# Side-chain changes in a minibinder against an acyl-CoA thioesterase

An arginine, with a long aliphatic stem and a charged tip, stood beside two small alanines on a helix of the target, an acyl-CoA thioesterase from Alphaproteobacteria. This helix, a nearby strand and the loop leading into that strand formed most of the site for a 65-residue minibinder. Nothing was measured experimentally; all structures and binding effects were computational predictions.

Target sequence: MRRNPVMARIDRQRLAAAPLPVVVEIPTRFDDLDTQGHVNNAAATVILQEGRVLFNRAAGLPAMMGRLRTMVASLTIEYVAEMHHPDPVEIGSGILAIGRTSFTIGQCARQNGTPAIFAQAVMVVADETGPVPIPDDLRAAFERLSIA

Starting binder sequence: MRSFRLSILFPSGNEKKELRFEYDGEKLYAVKPDGSLSKDNQEEYYNSLDDEEKKVYERAMKEFQ

This is the structural model for those sequences.
Amino acid sequence: MRRNPVMARIDRQRLAAAPLPVVVEIPTRFDDLDTQGHVNNAAATVILQEGRVLFNRAAGLPAMMGRLRTMVASLTIEYVAEMHHPDPVEIGSGILAIGRTSFTIGQCARQNGTPAIFAQAVMVVADETGPVPIPDDLRAAFERLSIA
Amino acid sequence: MRSFRLSILFPSGNEKKELRFEYDGEKLYAVKPDGSLSKDNQEEYYNSLDDEEKKVYERAMKEFQ
């Protein structure tokens, strides 16, 4: 029986298969741990957000935005393994899709080579009037940082 | 502000190239995996980069200052 999910489902094989265009290695902190000694889900979400902020900076987004801003329209997170301290977290990020006013960032967080978290964030570019087309220079930068 | 290491993979001609950086909590520095590039050699390293690598380097330094 073939599955054909219409729901926002993360393509884990794609995100794990190759080095992603922007990889950030961030140290874990003792304060990130839950009572069982694992990085808690809230801390993991913040780490993923840091990965997206650093990805956008690597793409040149702040310099290209002027009066524009980005907003997270949706975020899907799949936790597939526990993460620990003191090992660092490696967060790979890249572009999964570029629409007219939106772009989708895919992420894979790893420790010691093992995938622990997959994420997919839909971002919208907007000004005071609402969503606007992605500027050509930003679109070109994102195209160069697309996931294969 | 948390320290981090950063790797950017980008197309250059018919190959992919990689630049690596570390943020030490105050500044971003280019690095090499073998440890041969120090904070003192940054300008020399930059001058050794090709045009596409320089663009990526300059963007990273501008955005992470």
């Amino acid at each position: 029986m073939r599955r054909n999910p219409v729901m926002a489902r993360i393509d884990r094989q794609r995100l794990a298969a190759a080095p992603l265009p922007v990889v950030v290695e961030i140290p874990t902190r003792f304060d990130d741990l839950d009572t069982q000694g694992h990085v808690n889900n809230a801390a993991a979400t913040v780490i993923l957000q840091e990965g997206r902020v650093l990805f956008n900076r690597a793409a040149g987004l702040p310099a290209m935005m002027g009066r524009l801003r980005t907003m997270v329209a949706s975020l899907t997170i799949e936790y597939v393994a526990e993460m620990h301290h003191p090992d660092p977290v490696e967060i790979g990020s890249g572009i999964l899709a570029i629409g007219r006013t939106s772009f989708t960032i895919g992420q894979c967080a790893r420790q010691n080579g093992t995938p622990a978290i997959f994420a997919q964030a839909v971002m919208v570019v907007a000004d005071e009037t609402g969503p606007v087309p992605i500027p050509d220079d930003l679109r070109a930068a994102f195209e160069r940082l697309s996931i294969a | 502000m948390r320290s981090f290491r950063l790797s950017i993979l980008f197309p250059s001609g018919n190959e992919k190239k990689e630049l690596r950086f570390e943020y030490d909590g105050e500044k971003l520095y280019a690095v090499k995996p073998d440890g041969s590039l120090s904070k003192d050699n940054q300008e020399e390293y930059y001058n050794s980069l090709d045009d596409e690598e320089k663009k990526v380097y300059e963007r990273a330094m501008k955005e992470f200052q």

In the starting model, the binder's first strand formed backbone hydrogen bonds with target Pro21, Val23 and Glu25, while its second helix lay against the target around Arg57. Each mutant was made from the best design so far and compared with it.

## The helix end and the paired strand

The E63H mutant showed about the same predicted affinity as the starting design. Binder Glu63, near the end of the second helix, had rested against target Arg57, Gly60 and Pro62 and hydrogen-bonded to the backbone of target Ala63. Histidine kept those neighbours but replaced the hydrogen bond with simple packing, apparently an even trade. The change was not kept.

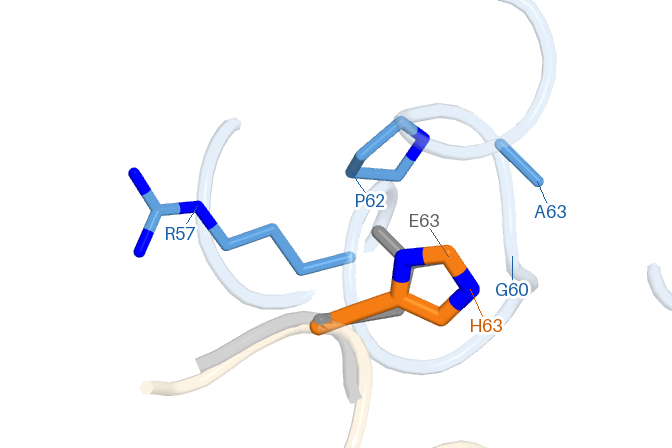
E63H is shown with the old side chain in gray, the new one in orange, and target Arg57, Gly60, Pro62 and Ala63 in blue. Dashes in these pictures mark polar contacts in a single prediction; the text counts only contacts that most of the models share.

Were the binder to take on L6F, the models indicated, binding would hardly change. Leu6, in the binder's first strand, had only grazed target Val22, Val23 and Val24, whereas phenylalanine packed against target Val24 and Ala58. Binder Ile8 and Glu63 also gained contacts, but lost packing at binder Arg2 and Arg5 may have offset these gains. Leucine stayed.

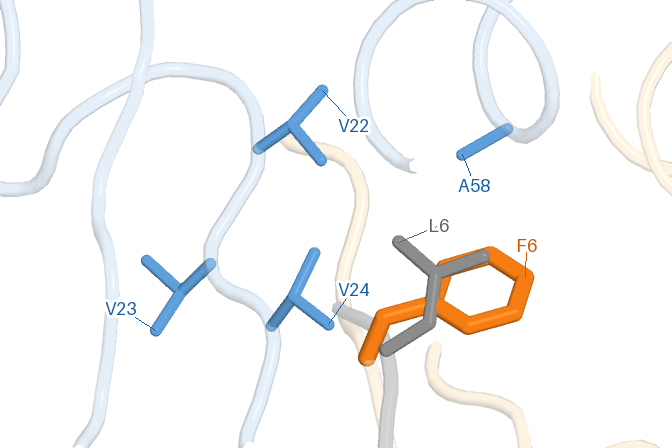
L6F is shown beside target Val22, Val23, Val24 and Ala58.

With F10L, the complex was predicted to form about as readily as before. Binder Phe10, farther along the same strand, had made only marginal contact with target Arg144, and leucine made no lasting contact with the target. Binder Pro11 also stopped packing against that arginine, which suggested that neither contact contributed much. The change was set aside.

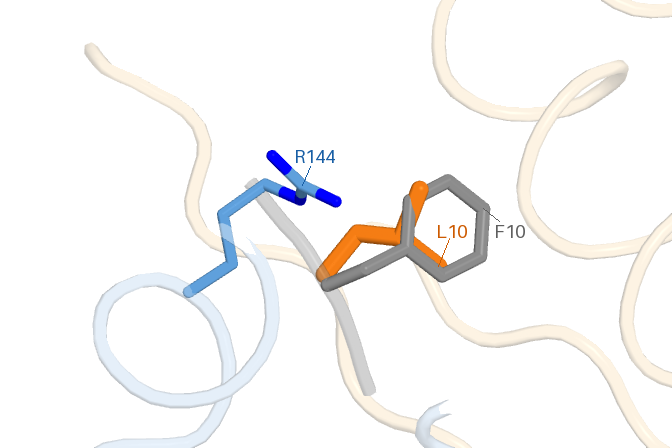
F10L is shown near target Arg144.

Bearing R2L, the binder bound with essentially unchanged strength in the predictions. Arg2, in the binder's N-terminal loop, had touched target Ile26, Pro27 and Arg29, hydrogen-bonded to the Pro27 backbone and formed a salt bridge with target Glu50. Leucine gave up all of these, but it also removed a positive charge close to target Arg29, which may have compensated. Arginine was retained.

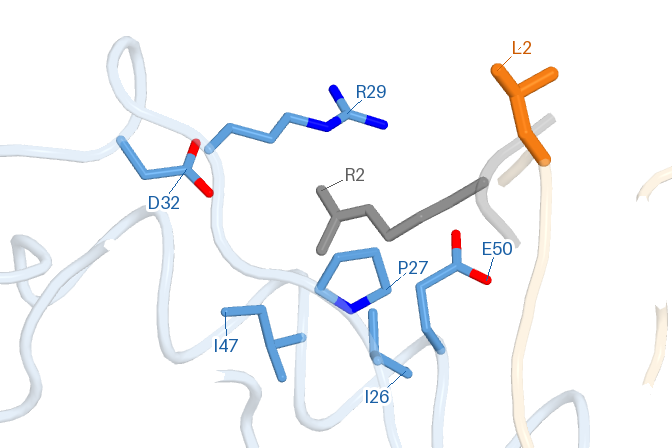
R2L is shown with target Ile26, Pro27, Arg29, Asp32, Ile47 and Glu50.

For L9T, predicted binding went up. Leu9, in the binder's first strand, had lain against target Pro19 and Pro21. Threonine kept both the packing and the backbone hydrogen bond with Pro21, but no longer reached Pro19. The contacts did not explain the gain, although threonine's β-branched side chain favors strand geometry and may have steadied the pairing. This mutant became the best design so far.

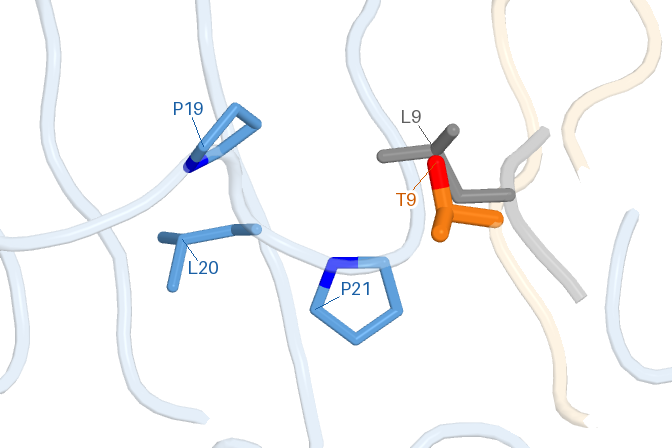
L9T is shown beside target Pro19, Leu20 and Pro21.

The I8F mutant gained predicted affinity. Isoleucine and phenylalanine at this binder strand position both contacted target Val22 and Ala58, bridging the target's strand and helix, and the larger ring plausibly filled that nonpolar space better. Elsewhere, binder Thr9 shifted its packing from target Pro21 to Pro19, binder Arg59 replaced Pro11 in packing against target Arg144, and binder Arg2 lost its hydrogen bond to target Pro27. I8F was carried forward with L9T.

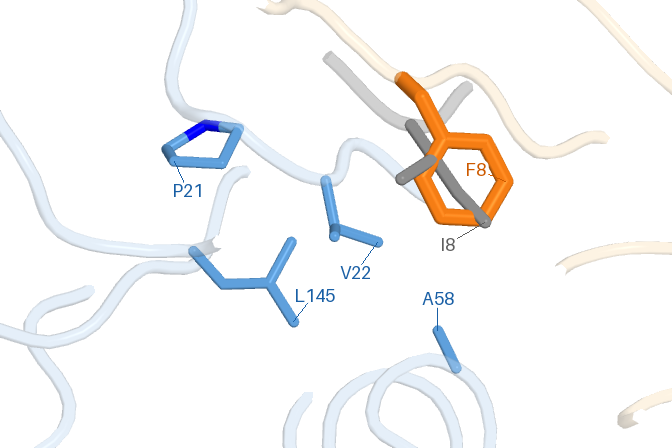
I8F is shown among target Pro21, Val22, Ala58 and Leu145.

## An outlying loop and the surface around target Ala58

Had the binder taken on D50E, the expected result would have been much the same binding. Neither aspartate nor glutamate at this binder loop position made steady contact with the target, so a longer side chain of the same charge had little to act on. Aspartate stayed.

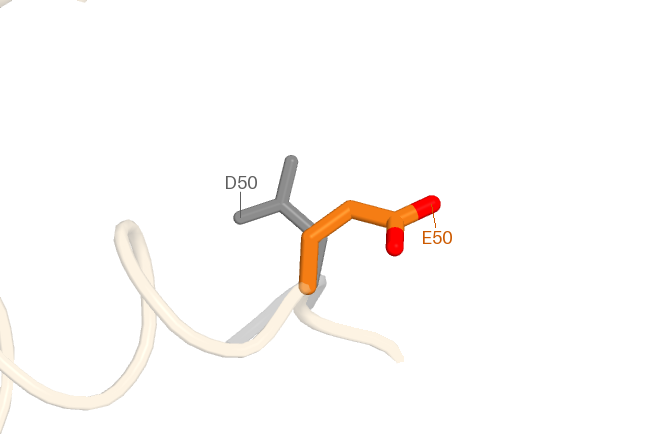
D50E is shown with no target residue close enough to be drawn.

When the binder underwent F64I, its complex was predicted to form far less readily. Phe64, at the end of the binder's second helix, had rested on target Arg57 and Ala58. Isoleucine touched both and added a backbone hydrogen bond to Arg57, while binder His-free position 63, still glutamate, lost its own. Binder Thr9 left target Pro19, and contacts at binder Arg2 and Arg59 also shifted. A flat ring may have fitted the arginine stem and small alanine better than a branched chain did. Phenylalanine was retained.

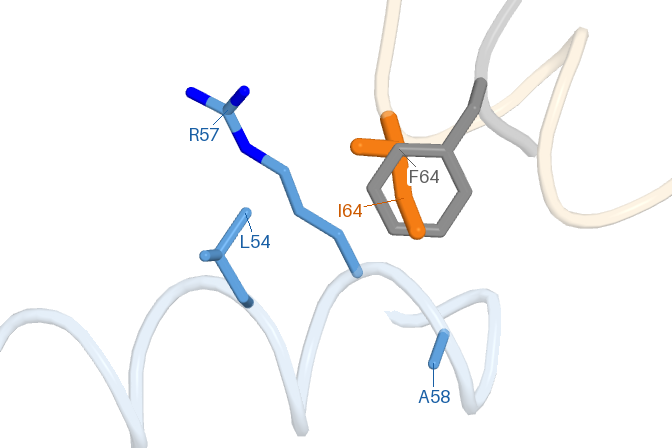
F64I is shown against target Leu54, Arg57 and Ala58.

Carrying F8S, the binder was predicted to bind far less strongly. Binder Phe8 had spanned target Val22 and Ala58, but with serine the binder could not be placed reliably on the target. A small hydroxyl side chain presumably left that nonpolar space unfilled, consistent with phenylalanine's earlier advantage over isoleucine. The change was discarded.

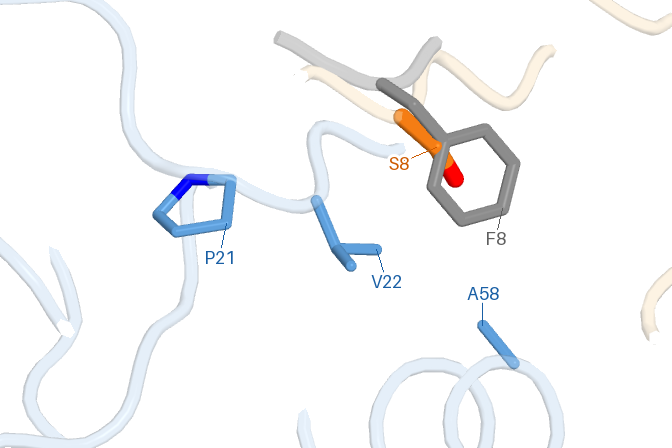
F8S is shown with target Pro21, Val22 and Ala58.

## The binder's N-terminal loop

With R2W, computed binding went down. In the best design so far, binder Arg2 formed a salt bridge with target Glu50 while lying near the like charge of target Arg29. Tryptophan found no stable contact. Leucine had also lost the salt bridge, without penalty, so that loss alone did not explain the result; tryptophan's bulk or the intervening strand changes may have mattered. Arginine again stayed.

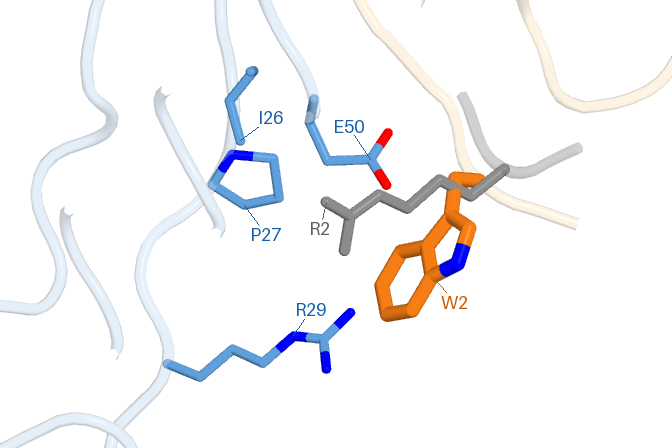
R2W is shown near target Ile26, Pro27, Arg29 and Glu50.

## The end of the target helix

E63H, now made on the I8F+L9T design, gave a gain in predicted affinity. Here binder Glu63 had touched target Gly60 and formed a backbone hydrogen bond to target Arg57. Histidine preserved both and added hydrogen bonds to the backbone of target Ala58 and Gly60. These bonds had not appeared when the same change was made on the starting design, suggesting that the strand changes had altered how the binder's helix sat. I8F+L9T+E63H became the best design so far.

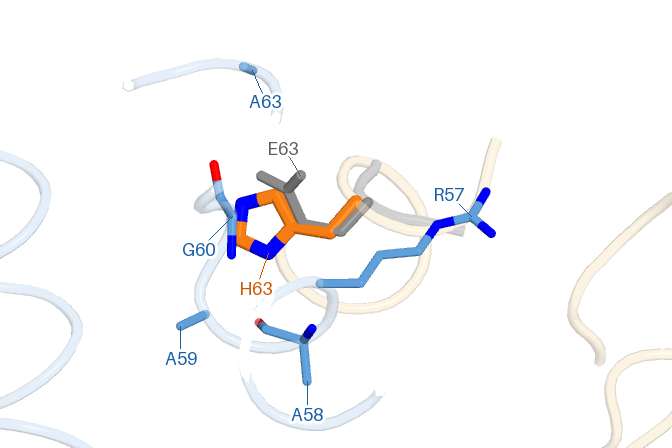
E63H is shown with target Arg57, Ala58, Ala59, Gly60 and Ala63.

Were the binder to adopt H63D, the calculations indicated, it would lose affinity. Aspartate kept the backbone hydrogen bond to target Arg57 but lost histidine's bonds to target Ala58 and Gly60, along with the packing against Gly60. The end of a helix exposes carbonyl oxygens, to which a carboxylate cannot donate hydrogen bonds, and this probably contributed. Histidine was retained.

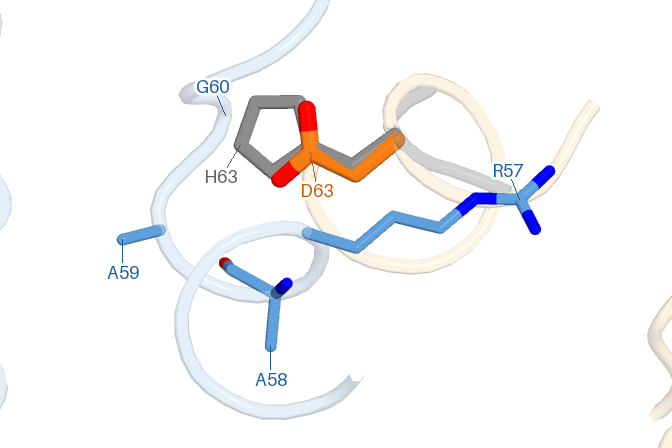
H63D is shown beside target Arg57, Ala58, Ala59 and Gly60.

After H63T, the modelled complex formed far less readily. Threonine likewise kept only the backbone bond to target Arg57. Binder Met1 also lost contact with that arginine, although binder Arg2 gained a salt bridge with target Glu50. Threonine is neutral and can donate a hydrogen bond, so histidine's advantage probably depended on reach and shape as well. The change was not kept.

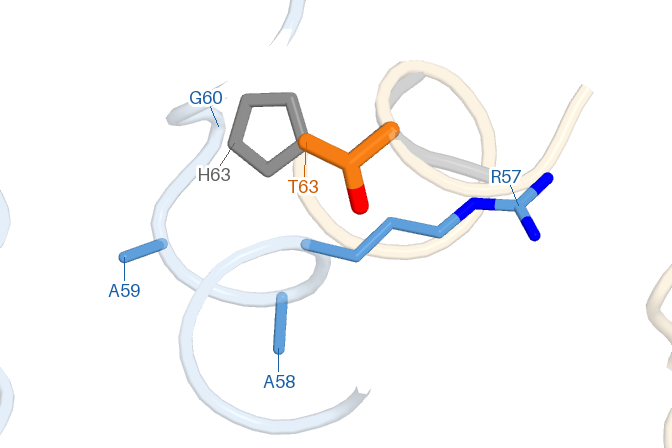
H63T is shown beside target Arg57, Ala58, Ala59 and Gly60.

## The face of the target helix

Bearing F64Q, the binder was expected to bind much less strongly. Binder Phe64 had covered target Arg57 and Ala58, whereas the glutamine mutant yielded no dependable model of the complex. A flexible polar amide was presumably a poor substitute for the ring's nonpolar surface, and the change was dropped.

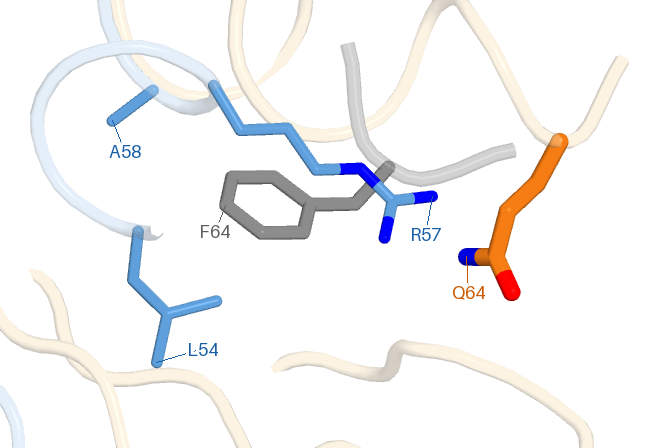
F64Q is laid onto the earlier design's pose, with target Leu54, Arg57 and Ala58.

For F64W, predicted binding fell. Tryptophan lay against target Arg57 and Ala58 as phenylalanine had, but binder Met1 lost its contact with Arg57. Aromatic character alone appeared insufficient, and the larger indole may have crowded this part of the interface. Phenylalanine stayed.

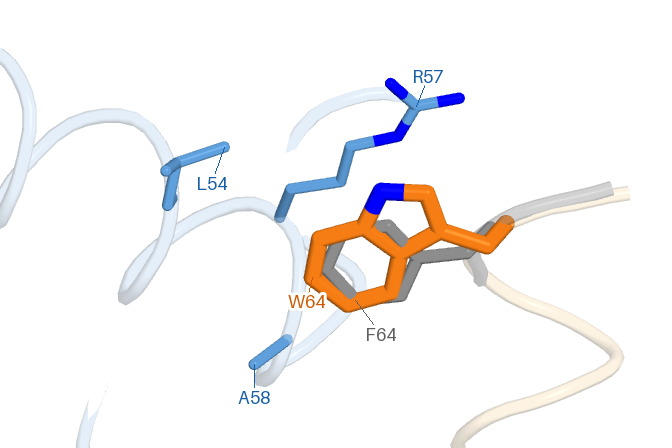
F64W is shown against target Leu54, Arg57 and Ala58.

The F64I mutant, remade with binder His63 present, lost predicted affinity, though the loss was less marked than before. Isoleucine again touched target Arg57 and Ala58 and gained a backbone hydrogen bond to Arg57, while binder position 63 lost one. The repeated exchange suggested that isoleucine seated the helix end differently. It was not carried forward.

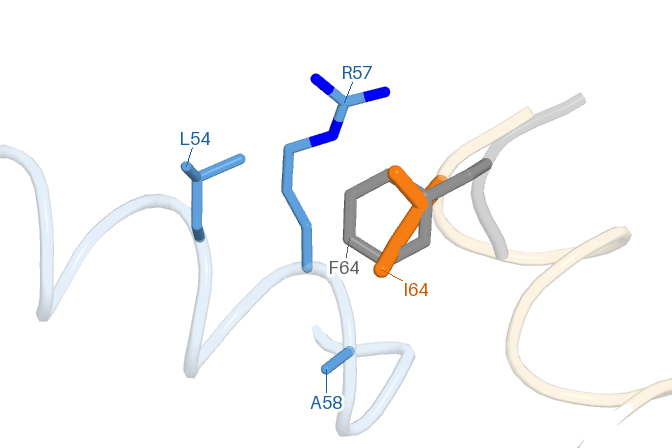
F64I is shown with target Leu54, Arg57 and Ala58.

Had the binder adopted F64N, the predicted result would have been a large loss of binding. Asparagine still touched target Arg57 but no longer reached Ala58. Binder His63 lost its backbone bond to target Arg57, and binder Phe4 came away from target Val24, so the small polar side chain seemed to loosen the interface beyond its own position. The change was rejected.

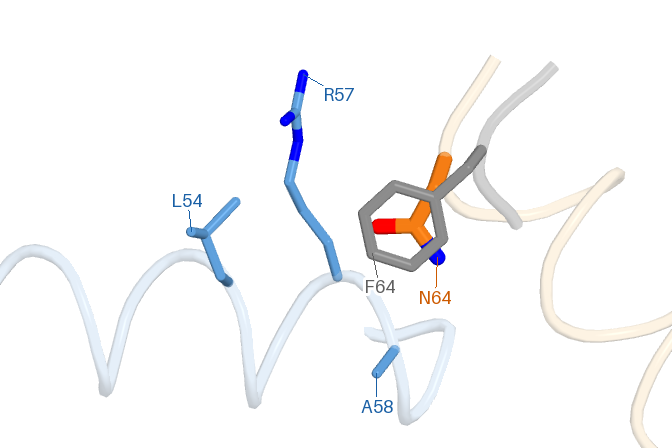
F64N is shown beside target Leu54, Arg57 and Ala58.

With F64D, the complex was computed to form far less readily. No bound arrangement could be assigned with confidence, so the aspartate's contacts were unknown. Although target Arg57 offered an opposite charge, the result suggested that phenylalanine's packing against that arginine and target Ala58 was worth more than a possible ion pair. Phenylalanine was kept.

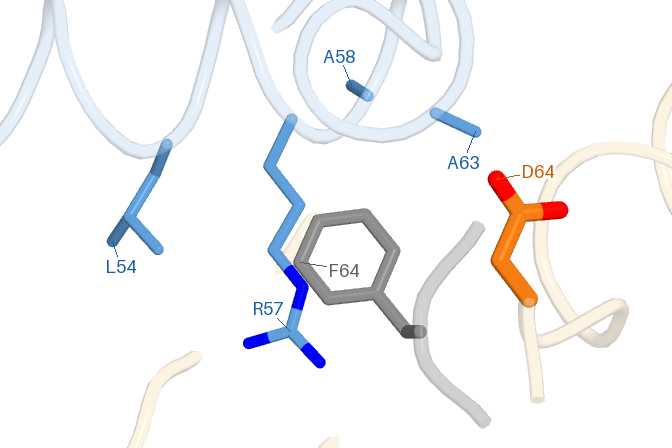
F64D is laid onto the earlier design's pose, with target Leu54, Arg57, Ala58 and Ala63.

## The start of the paired strand

Carrying F4K, the binder bound less strongly in the predictions. Phe4, in the binder's first strand, had packed against target Val24 and Leu54, whereas lysine only brushed target Glu25 and Leu54. Binder Arg5 lost its salt bridge with target Glu25, and binder Met1 left target Arg57. New contacts from binder Leu6 to target Val24 and from binder Tyr23 to target Arg57 apparently did not compensate. A charged side chain probably suited this hydrophobic patch poorly, and the change was not kept.

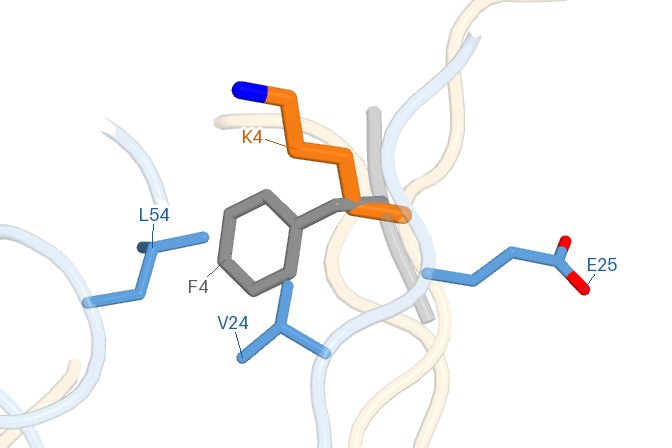
F4K is shown near target Val24, Glu25 and Leu54.

## The whole interface

The best design overall was I8F+L9T+E63H. It was predicted to bind far better than the starting design, and its interface was modelled with confidence.

Final binder sequence: MRSFRLSFTFPSGNEKKELRFEYDGEKLYAVKPDGSLSKDNQEEYYNSLDDEEKKVYERAMKHFQ

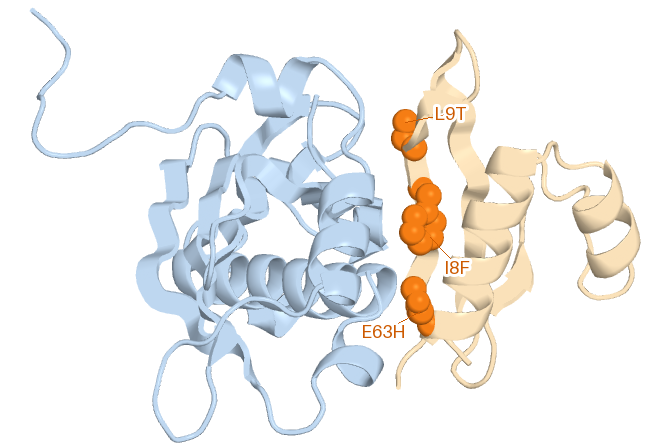
The final complex is shown with the target in pale blue, the binder in pale orange, and the side chains that differ from the start as orange spheres.

The predictions favored a binder strand that paired with target Glu25, Val23 and Pro21 through the backbone of binder positions 5, 7 and 9, with binder Arg5 adding a salt bridge to Glu25. Along that strand they favored phenylalanine at position 4 against target Val24 and Leu54, phenylalanine at position 8 between target Val22 and Ala58, and threonine over leucine at position 9. On the binder's helix they favored Phe64 against target Arg57 and Ala58 and, once the strand changes were present, His63 hydrogen-bonded to the target backbone at Ala58 and Gly60.

The predictions argued against lysine at binder position 4, serine at 8, short polar side chains at 63 and tryptophan at 2. Every replacement tried for binder Phe64 was disfavored, whether polar, branched or a larger aromatic. The single changes tried at binder positions 6, 10 and 50 made little predicted difference.